The target is a putative cysteine synthase from Sinorhizobium fredii.

Target sequence: MLHTTVTQLIGQTPVMSIDVPGRNATLVLKIEKNNPGGSMKDRMARSMVIAALQDGRLPPGGTIVESSSGNTGTGLALAALEFGLRFIAVVDHHAAPDKIRMMRALGAEIRYVEGDFREDEVAVVERQRLAAQLGAQLPGALFMNQSDNPANPEGYTGLVDELVAQLPDGIDAFVGCVGTGGSMTGISQRLKRNNPAVRTIAVEPAGSIVFGKPGHPYYQSGTGTPAGDEVGKVLDYGCIDEGVQVTDTQAFETARYIARRKGLLVGGSTGGAIYKALEFIGAGKLTGTVVTTVADGGEKYLGTIFDEEWMAKRRLLDPAIAAQLDGWLFGKARAA

Starting minibinder sequence: SPEELFRQAYKYLLMGRFEEALKRLEEVVKENPDHPRALYNIALVHFWQGNTEKSIETFERAIEVDPSNVLYWAWLAFLLYRTGRPEEARKVLEEGLQRFPESERLKELLEQLKKE

This is the structural model for those sequences.
Amino acid sequence: MLHTTVTQLIGQTPVMSIDVPGRNATLVLKIEKNNPGGSMKDRMARSMVIAALQDGRLPPGGTIVESSSGNTGTGLALAALEFGLRFIAVVDHHAAPDKIRMMRALGAEIRYVEGDFREDEVAVVERQRLAAQLGAQLPGALFMNQSDNPANPEGYTGLVDELVAQLPDGIDAFVGCVGTGGSMTGISQRLKRNNPAVRTIAVEPAGSIVFGKPGHPYYQSGTGTPAGDEVGKVLDYGCIDEGVQVTDTQAFETARYIARRKGLLVGGSTGGAIYKALEFIGAGKLTGTVVTTVADGGEKYLGTIFDEEWMAKRRLLDPAIAAQLDGWLFGKARAA
Amino acid sequence: SPEELFRQAYKYLLMGRFEEALKRLEEVVKENPDHPRALYNIALVHFWQGNTEKSIETFERAIEVDPSNVLYWAWLAFLLYRTGRPEEARKVLEEGLQRFPESERLKELLEQLKKE
Repeated sequence: MLHTTVTQLIGQTPVMSIDVPGRNATLVLKIEKNNPGGSMKDRMARSMVIAALQDGRLPPGGTIVESSSGNTGTGLALAALEFGLRFIAVVDHHAAPDKIRMMRALGAEIRYVEGDFREDEVAVVERQRLAAQLGAQLPGALFMNQSDNPANPEGYTGLVDELVAQLPDGIDAFVGCVGTGGSMTGISQRLKRNNPAVRTIAVEPAGSIVFGKPGHPYYQSGTGTPAGDEVGKVLDYGCIDEGVQVTDTQAFETARYIARRKGLLVGGSTGGAIYKALEFIGAGKLTGTVVTTVADGGEKYLGTIFDEEWMAKRRLLDPAIAAQLDGWLFGKARAA
Repeated sequence: SPEELFRQAYKYLLMGRFEEALKRLEEVVKENPDHPRALYNIALVHFWQGNTEKSIETFERAIEVDPSNVLYWAWLAFLLYRTGRPEEARKVLEEGLQRFPESERLKELLEQLKKE
């Protein structure tokens, strides 16, 4: 298909399988890092902007505002360029410089919250407050408010339609990361509408509060809800069969393992989802076609996850993880 | 029904499936050629697909059908300016401001044109 705009390149992403024949399972990876902004967030960013333009909340040449220095910010910057909008990204001084440079390269205006914030929880509240303030005060501006915007989960229904077409023999389980809850909700609700028996498992970082566990710091980016922040209002707990936690070590060692064994550079949250999917398969809790998403690429994490010194300094290296993964992939489940 | 076609079109719009959305919206216009909401959405989809001249034509029709919606005027002026037709954009904004003198969006667009 010959496309004329970059937002037309969002979606229609490939799938890749990893067979686990000793466990009667196939792990299917939906390759969302192939979106033009590098992540699955392109889908929800386009959806949120389209909804606001369609219903008139956002005028032509208007301004979108969001609290994000990550994948949502990149997706909104792309959408703003294509739809002729300004984009203001509200960030704090802990934002990675390369993430800021990427948004600037796509035309985003960067606004920093004031103050010296030592905790991400405090900075998140102030970023969201400033984003809401700018959306309310600037003429023709709108705070996208991804955590409370129904167009966020709606942006992922096309992902499920693609999966159904790509996997005609069916989908038995989905294992997905939960941040705002947009992708987990949108994917799980649509999958269950198609097949109520599908198992849906939400993965959060250890230290995230989405499923009621005590909060503590974690290194996984773009996923979870840290202590001091609120769980996204778009999250529908009713469509999630099980919530589980994954440690930074488990997530990051799995990302490193997949890179070495499959040549696929995945992000940290993807490593966490793959780890839990394989753990459930290895324990015999999941069989058949098990889907997860490669939400973003490992190229963004070359200075962290894929840097031995960075990992060692933070005590995140554990060679036993590769042995666990080998056991799950190549071991055999015992007959019942 | 036109409401069902709109619901289908909206779902396709959020997925970025613009051709499927257009098909449903064009069915609405086939049944009612002067349906302003359908014309509005068709014009937006043409813009989003890079078919800017079709978008401009469709906004012109939307204004003919329903001149009372300031958003159609704002979009038409915006698209004319964006495609290098600033004198036409100015005329649209001036006519729009006669009808909608309190429109901050039309005033802002006119100020942007004056900076040229």

All structures and binding outcomes here are computed predictions, and none has been measured.

Problem: What do the binder substitutions R61E, R90E and Q112R do to the starting design?

Solution: Computed binding is essentially unchanged, so the starting design remains the current lead. Binder positions 61 and 90, on helices 4 and 6, make no lasting contact with the target before or after. On helix 7, the new R112 gains a hydrogen bond to the backbone of target G61, but it also approaches target R86. Repulsion between the positive charges may offset the bond.

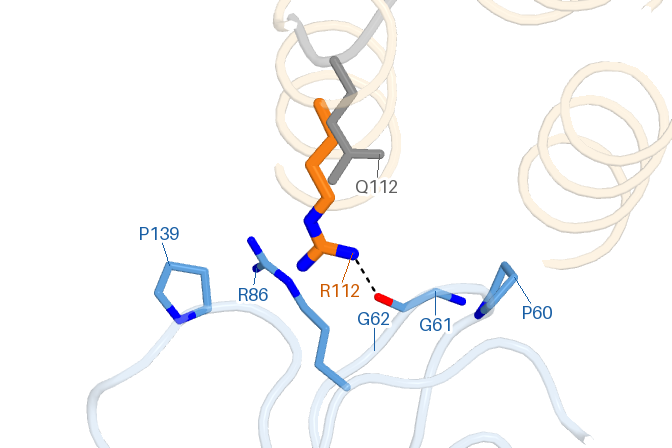
Q112R near target P60, G61, G62, R86 and P139, with the old side chain gray, the new one orange and target residues blue. The close-ups each come from a single predicted structure, whose polar contacts are dashed; some don't hold up in repeat predictions, and the text doesn't count them.

Problem: How does R82Y fare together with Q112R?

Solution: The pair is computed to be slightly unfavorable and is dropped. Binder position 82, on helix 5, only grazes target G84 as either arginine or tyrosine. Binder R112 again bonds to the backbone of target G61 while lying near target R86. These contacts do not explain the small decline.

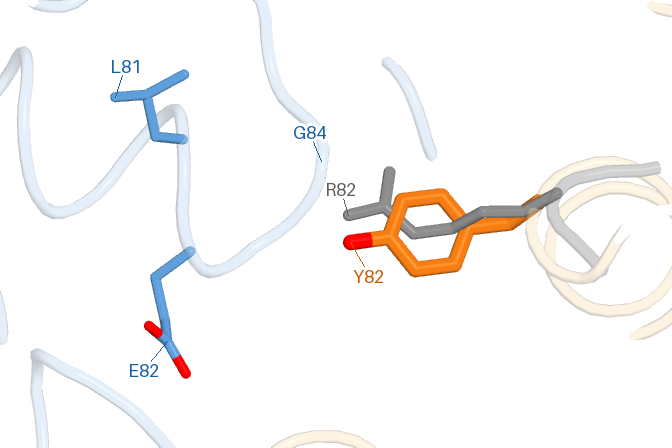
R82Y beside target L81, E82 and G84.

Problem: What happens when M15L accompanies Q112R?

Solution: Computed binding holds about level, and neither substitution is kept. On binder helix 1, M15 lies against target T157 and G158, while leucine lies against G155 and G158. Both make a backbone hydrogen bond to target R46, so either hydrophobic side chain seems acceptable. Binder R112 only brushes target G61 here.

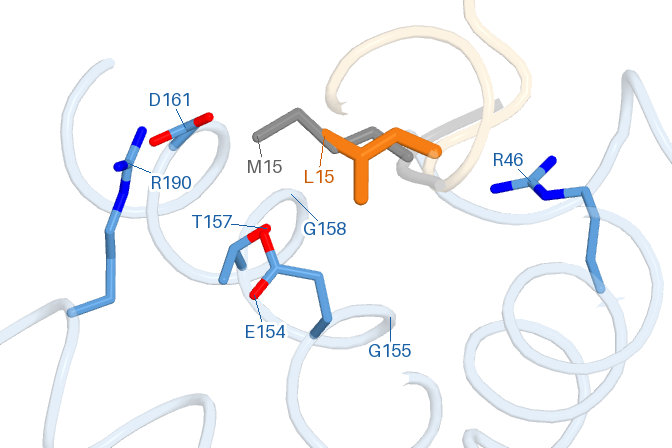
M15L among target R46, E154, G155, T157, G158, D161 and R190.

Problem: What is the effect of R7E with Q112R?

Solution: The combination is computed to be neutral, and the current lead stands. Reversing the charge at binder position 7, on helix 1, neither makes nor breaks a stable contact. Binder R112 sits near the like-charged target R86, without its backbone hydrogen bond.

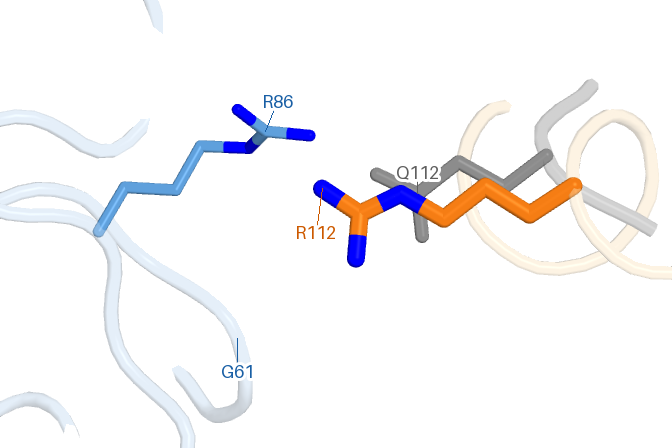
Q112R with target G61 and R86.

Problem: How does the design respond to L71R with Q112R?

Solution: Computed binding goes up slightly, and both substitutions enter the current lead. On binder helix 5, L71 only skims target G56, P59 and P60. Arginine instead rests against G56 and hydrogen-bonds to the backbone of target D55, where a helix gives way to a loop. A long hydrogen-bond donor plausibly suits the carbonyls exposed at a helix end.

Binder R112 bonds to the backbone of target G61, binder L44 gains contact with target Q54, and binder W48 loses contact with target L53. Since Q112R brings no gain in its earlier combinations, L71R is the likelier contributor, though it is not tested alone.

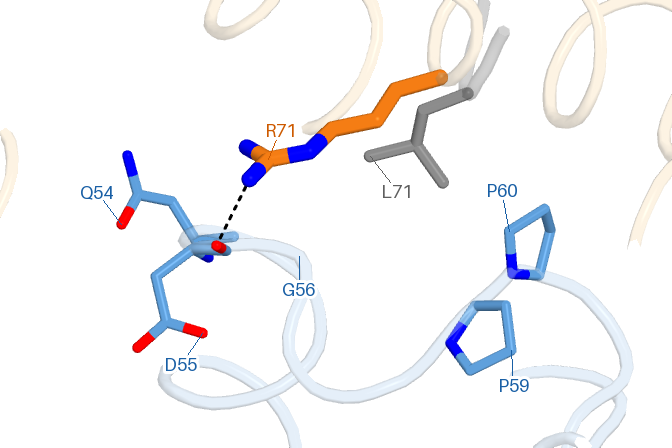
L71R near target Q54, D55, G56, P59 and P60.

Problem: What follows from R37Y combined with the reversion R71L?

Solution: Computed binding goes down, and the variant is set aside. On binder helix 3, Y37 forms a hydrogen bond to target Q54 that R37 lacks. However, leucine at binder position 71 gives up the bond to target D55, and binder R105 loses its bonds to the backbone of target P60 and G61. Binder W48 regains target L53. An added hydrogen bond does not guarantee a better prediction overall.

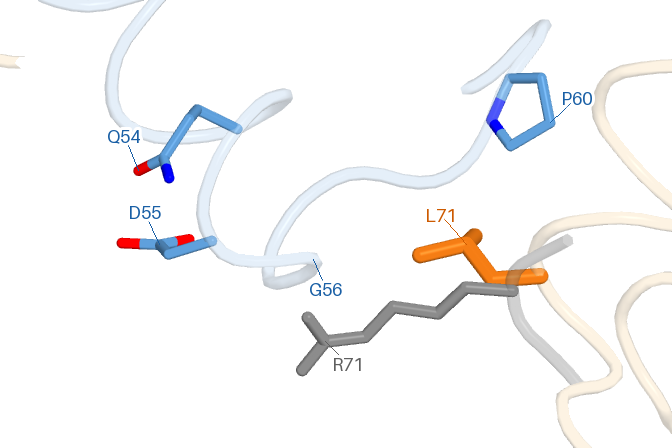
R71L beside target Q54, D55, G56 and P60.

Problem: What if R71L is paired with F78Y?

Solution: This pair is computed to be unfavorable, leaving the current lead in place. On binder helix 5, F78 nestles against target P60, G61 and G84. Tyrosine keeps P60 and G61 and hydrogen-bonds to the G84 backbone. Meanwhile, the bond to target D55 disappears, and binder L44, F47 and Q49 lose their respective contacts with target Q54, F83 and T4. Accommodating the hydroxyl may shift the binder and loosen helix 3, although the reversion could also contribute.

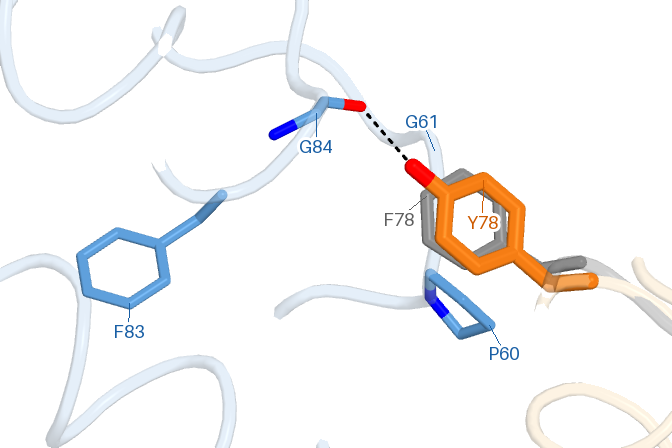
F78Y with target P60, G61, F83 and G84.

Problem: Where does R7K with R71L leave the design?

Solution: Computed binding stays about the same, so the current lead retains R7 and R71. Binder K7 finds no stable partner. Binder L71 again forfeits the bond to target D55, and binder R105 again loses its backbone bonds. The advantage of R71 therefore appears small, which suggests that R37Y and F78Y account for much of the decline in their trials.

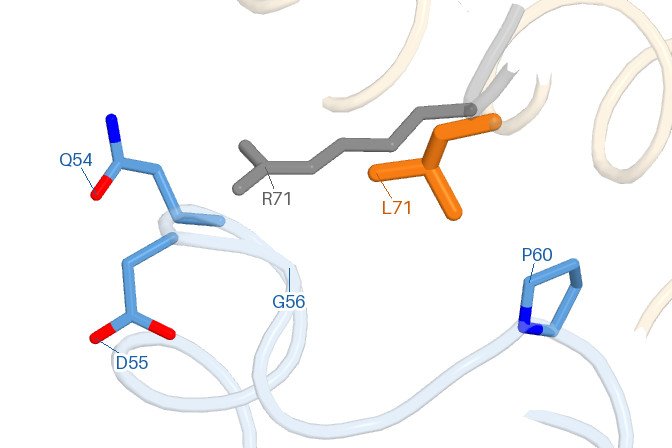
R71L near target Q54, D55, G56 and P60.

Problem: What do K11R, L13M and L109Y do together?

Solution: Computed binding goes up, and this variant becomes the current lead. On binder helix 7, L109 has no lasting target contact, whereas tyrosine lies against target P60 and hydrogen-bonds to its backbone. Aromatic rings pair well with proline, and the hydroxyl can reach a loop carbonyl.

On binder helix 1, R11 loses lysine's faint contact with target E154, and position 13 stays at the fringe of target I50 and Q54. Binder Y10, L14 and W48 gain packing with target A51, I50 and L53, respectively, while binder R105 loses its backbone bonds. L109Y offers the clearest explanation, but the trial does not isolate it.

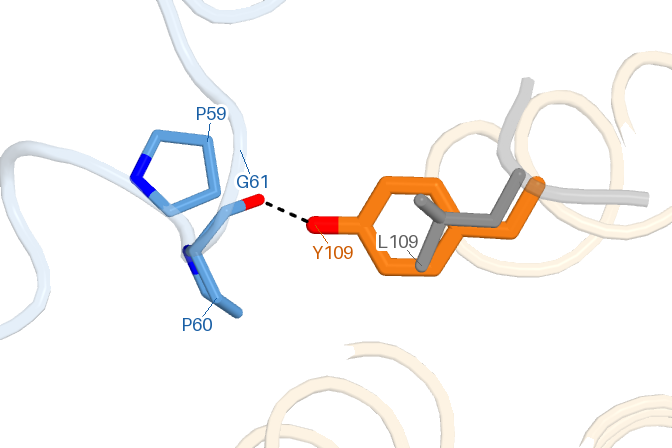
L109Y beside target P59, P60 and G61.

Problem: What does N41S do on its own?

Solution: The substitution is computed to be unfavorable, so N41 stays. Both side chains hydrogen-bond from binder helix 3 to target Q54, but the surroundings change. Binder Y40 trades its bond to the Q54 backbone for packing, binder M13 also settles against Q54, and binder Y10 and L14 lose target A51 and S47, respectively. The shorter serine may keep its bond only by disturbing the neighboring fit.

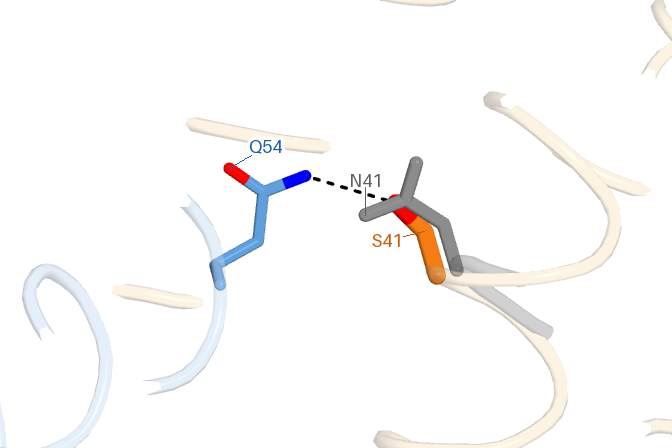
N41S with target Q54.

Problem: How does W48F fare alongside the reversions R11K and M13L?

Solution: The set is computed to be slightly favorable and is carried into the current lead. On binder helix 3, F48 covers the same hydrophobic patch as tryptophan, formed by target I50, L53 and F83. The reverted positions remain peripheral, and binder Y10 loses target A51. The smaller ring may fit more comfortably, though the contacts do not reveal why the set helps. Because the earlier gain survives both reversions, L109Y looks more firmly like its source.

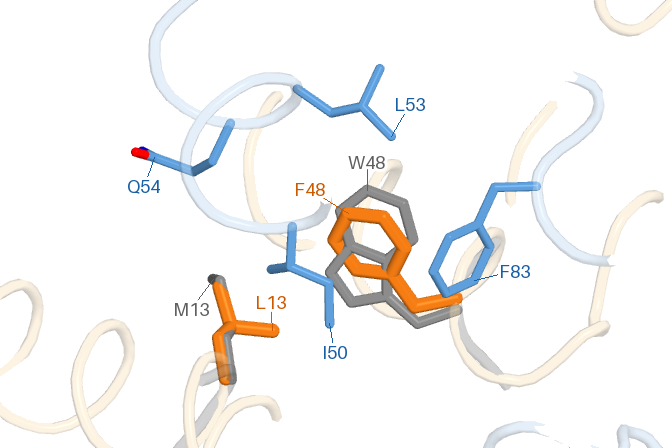
W48F and M13L near target I50, L53, Q54 and F83.

Problem: What is the result of F48W, R71F and Y109L?

Solution: Computed binding goes down sharply, and none of them is kept. Binder W48 meets the same patch as F48. Binder F71 lies against target G56 and P59 but cannot donate the bond to D55. Binder L109 loses tyrosine's bond and most of its contact with target P60. New contacts from binder F78 to target G84 and binder R112 to target G61 apparently cannot replace this hold on the target backbone.

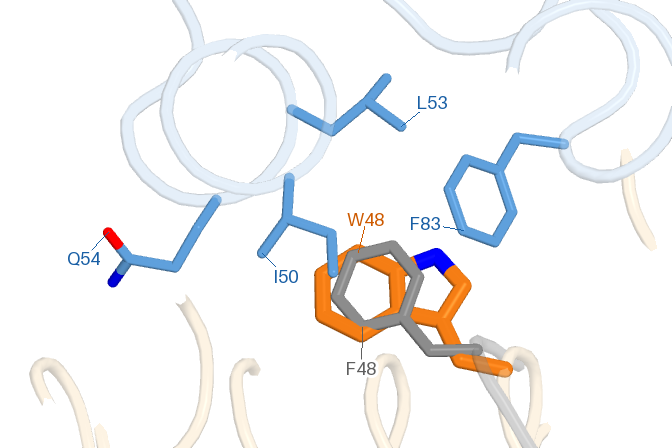
F48W among target I50, L53, Q54 and F83.

Problem: And what of F48W and Y109L with R71V?

Solution: This set is computed to be strongly unfavorable, so the current lead is unchanged. Binder W48 retains the hydrophobic patch, but neither V71 nor L109 steadily engages the target, and binder Y40 loses its bond to the backbone of target Q54. Given the neutral trial containing R71L, the shared Y109L and F48W probably explain much of both large drops, although their parts cannot be separated.

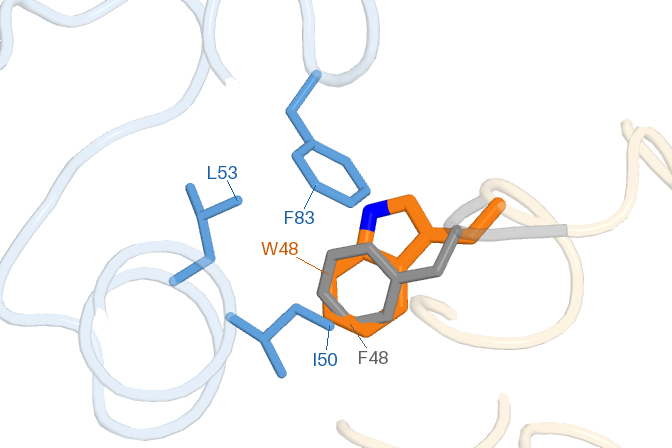
F48W beside target I50, L53 and F83.

Problem: What comes of L44Q with F47W?

Solution: Computed binding goes down, and the pair is discarded. On binder helix 3, Q44 keeps leucine's contact with target Q54 and adds a hydrogen bond to the backbone of target L53. Binder W47, like F47, rests on target F83. Despite some added packing elsewhere, binder Y40 and R71 lose their bonds to the backbone of target Q54 and D55. Burying a polar amide or fitting a larger ring could be responsible.

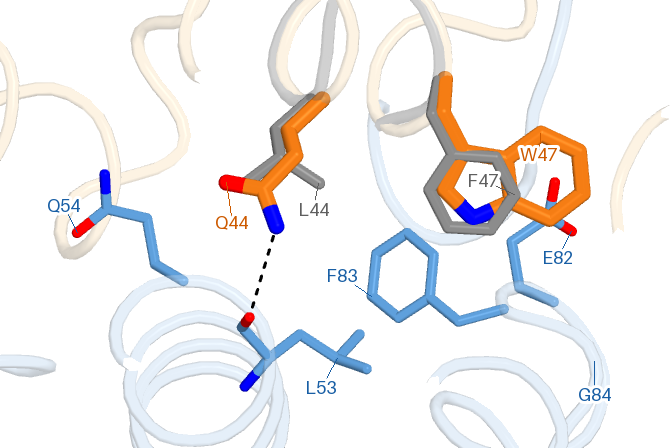
L44Q and F47W near target L53, Q54, E82, F83 and G84.

The best design overall carries W48F, L71R, L109Y and Q112R. Its computed binding is far better than that of the start, and its interface is predicted with confidence.

Final sequence: SPEELFRQAYKYLLMGRFEEALKRLEEVVKENPDHPRALYNIALVHFFQGNTEKSIETFERAIEVDPSNVRYWAWLAFLLYRTGRPEEARKVLEEGLQRFPESERLKEYLERLKKE

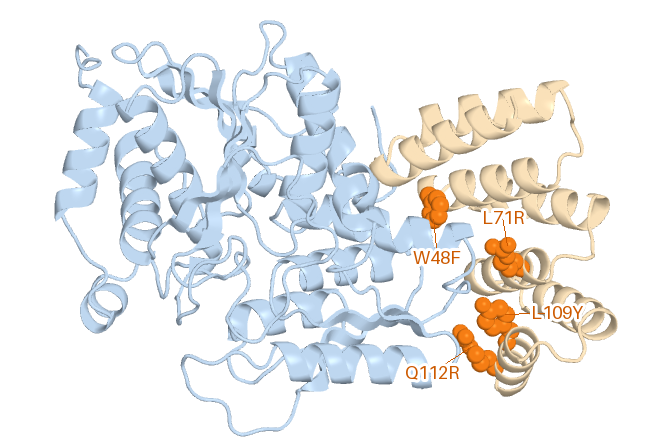
The final complex, with the target pale blue, the binder pale orange and side chains that differ from the start as orange spheres.

The predictions favor a binder that covers target I50, L53 and F83 with hydrophobic side chains, here L14, F18, F47, F48 and W75, with no sign that tryptophan improves on phenylalanine at 47 or 48. Binder Y10, Y40, N41 and L44 surround target Q54, and asparagine is favored over serine at 41. Binder position 15 appears to accept methionine or leucine, while binder R17 supplies a positive charge for a salt bridge to target D161.

Along target D55 to G61, the predictions favor side chains that both pack and donate hydrogen bonds to the backbone: most likely binder Y109 and, more modestly, R71, supported by packing from W75, F78 and R105. Binder R112 shows no clear benefit of its own. The predictions argue against making both 71 and 109 nonpolar, and against adding polar contacts at the expense of existing ones, as in the variants carrying R37Y, F78Y or L44Q.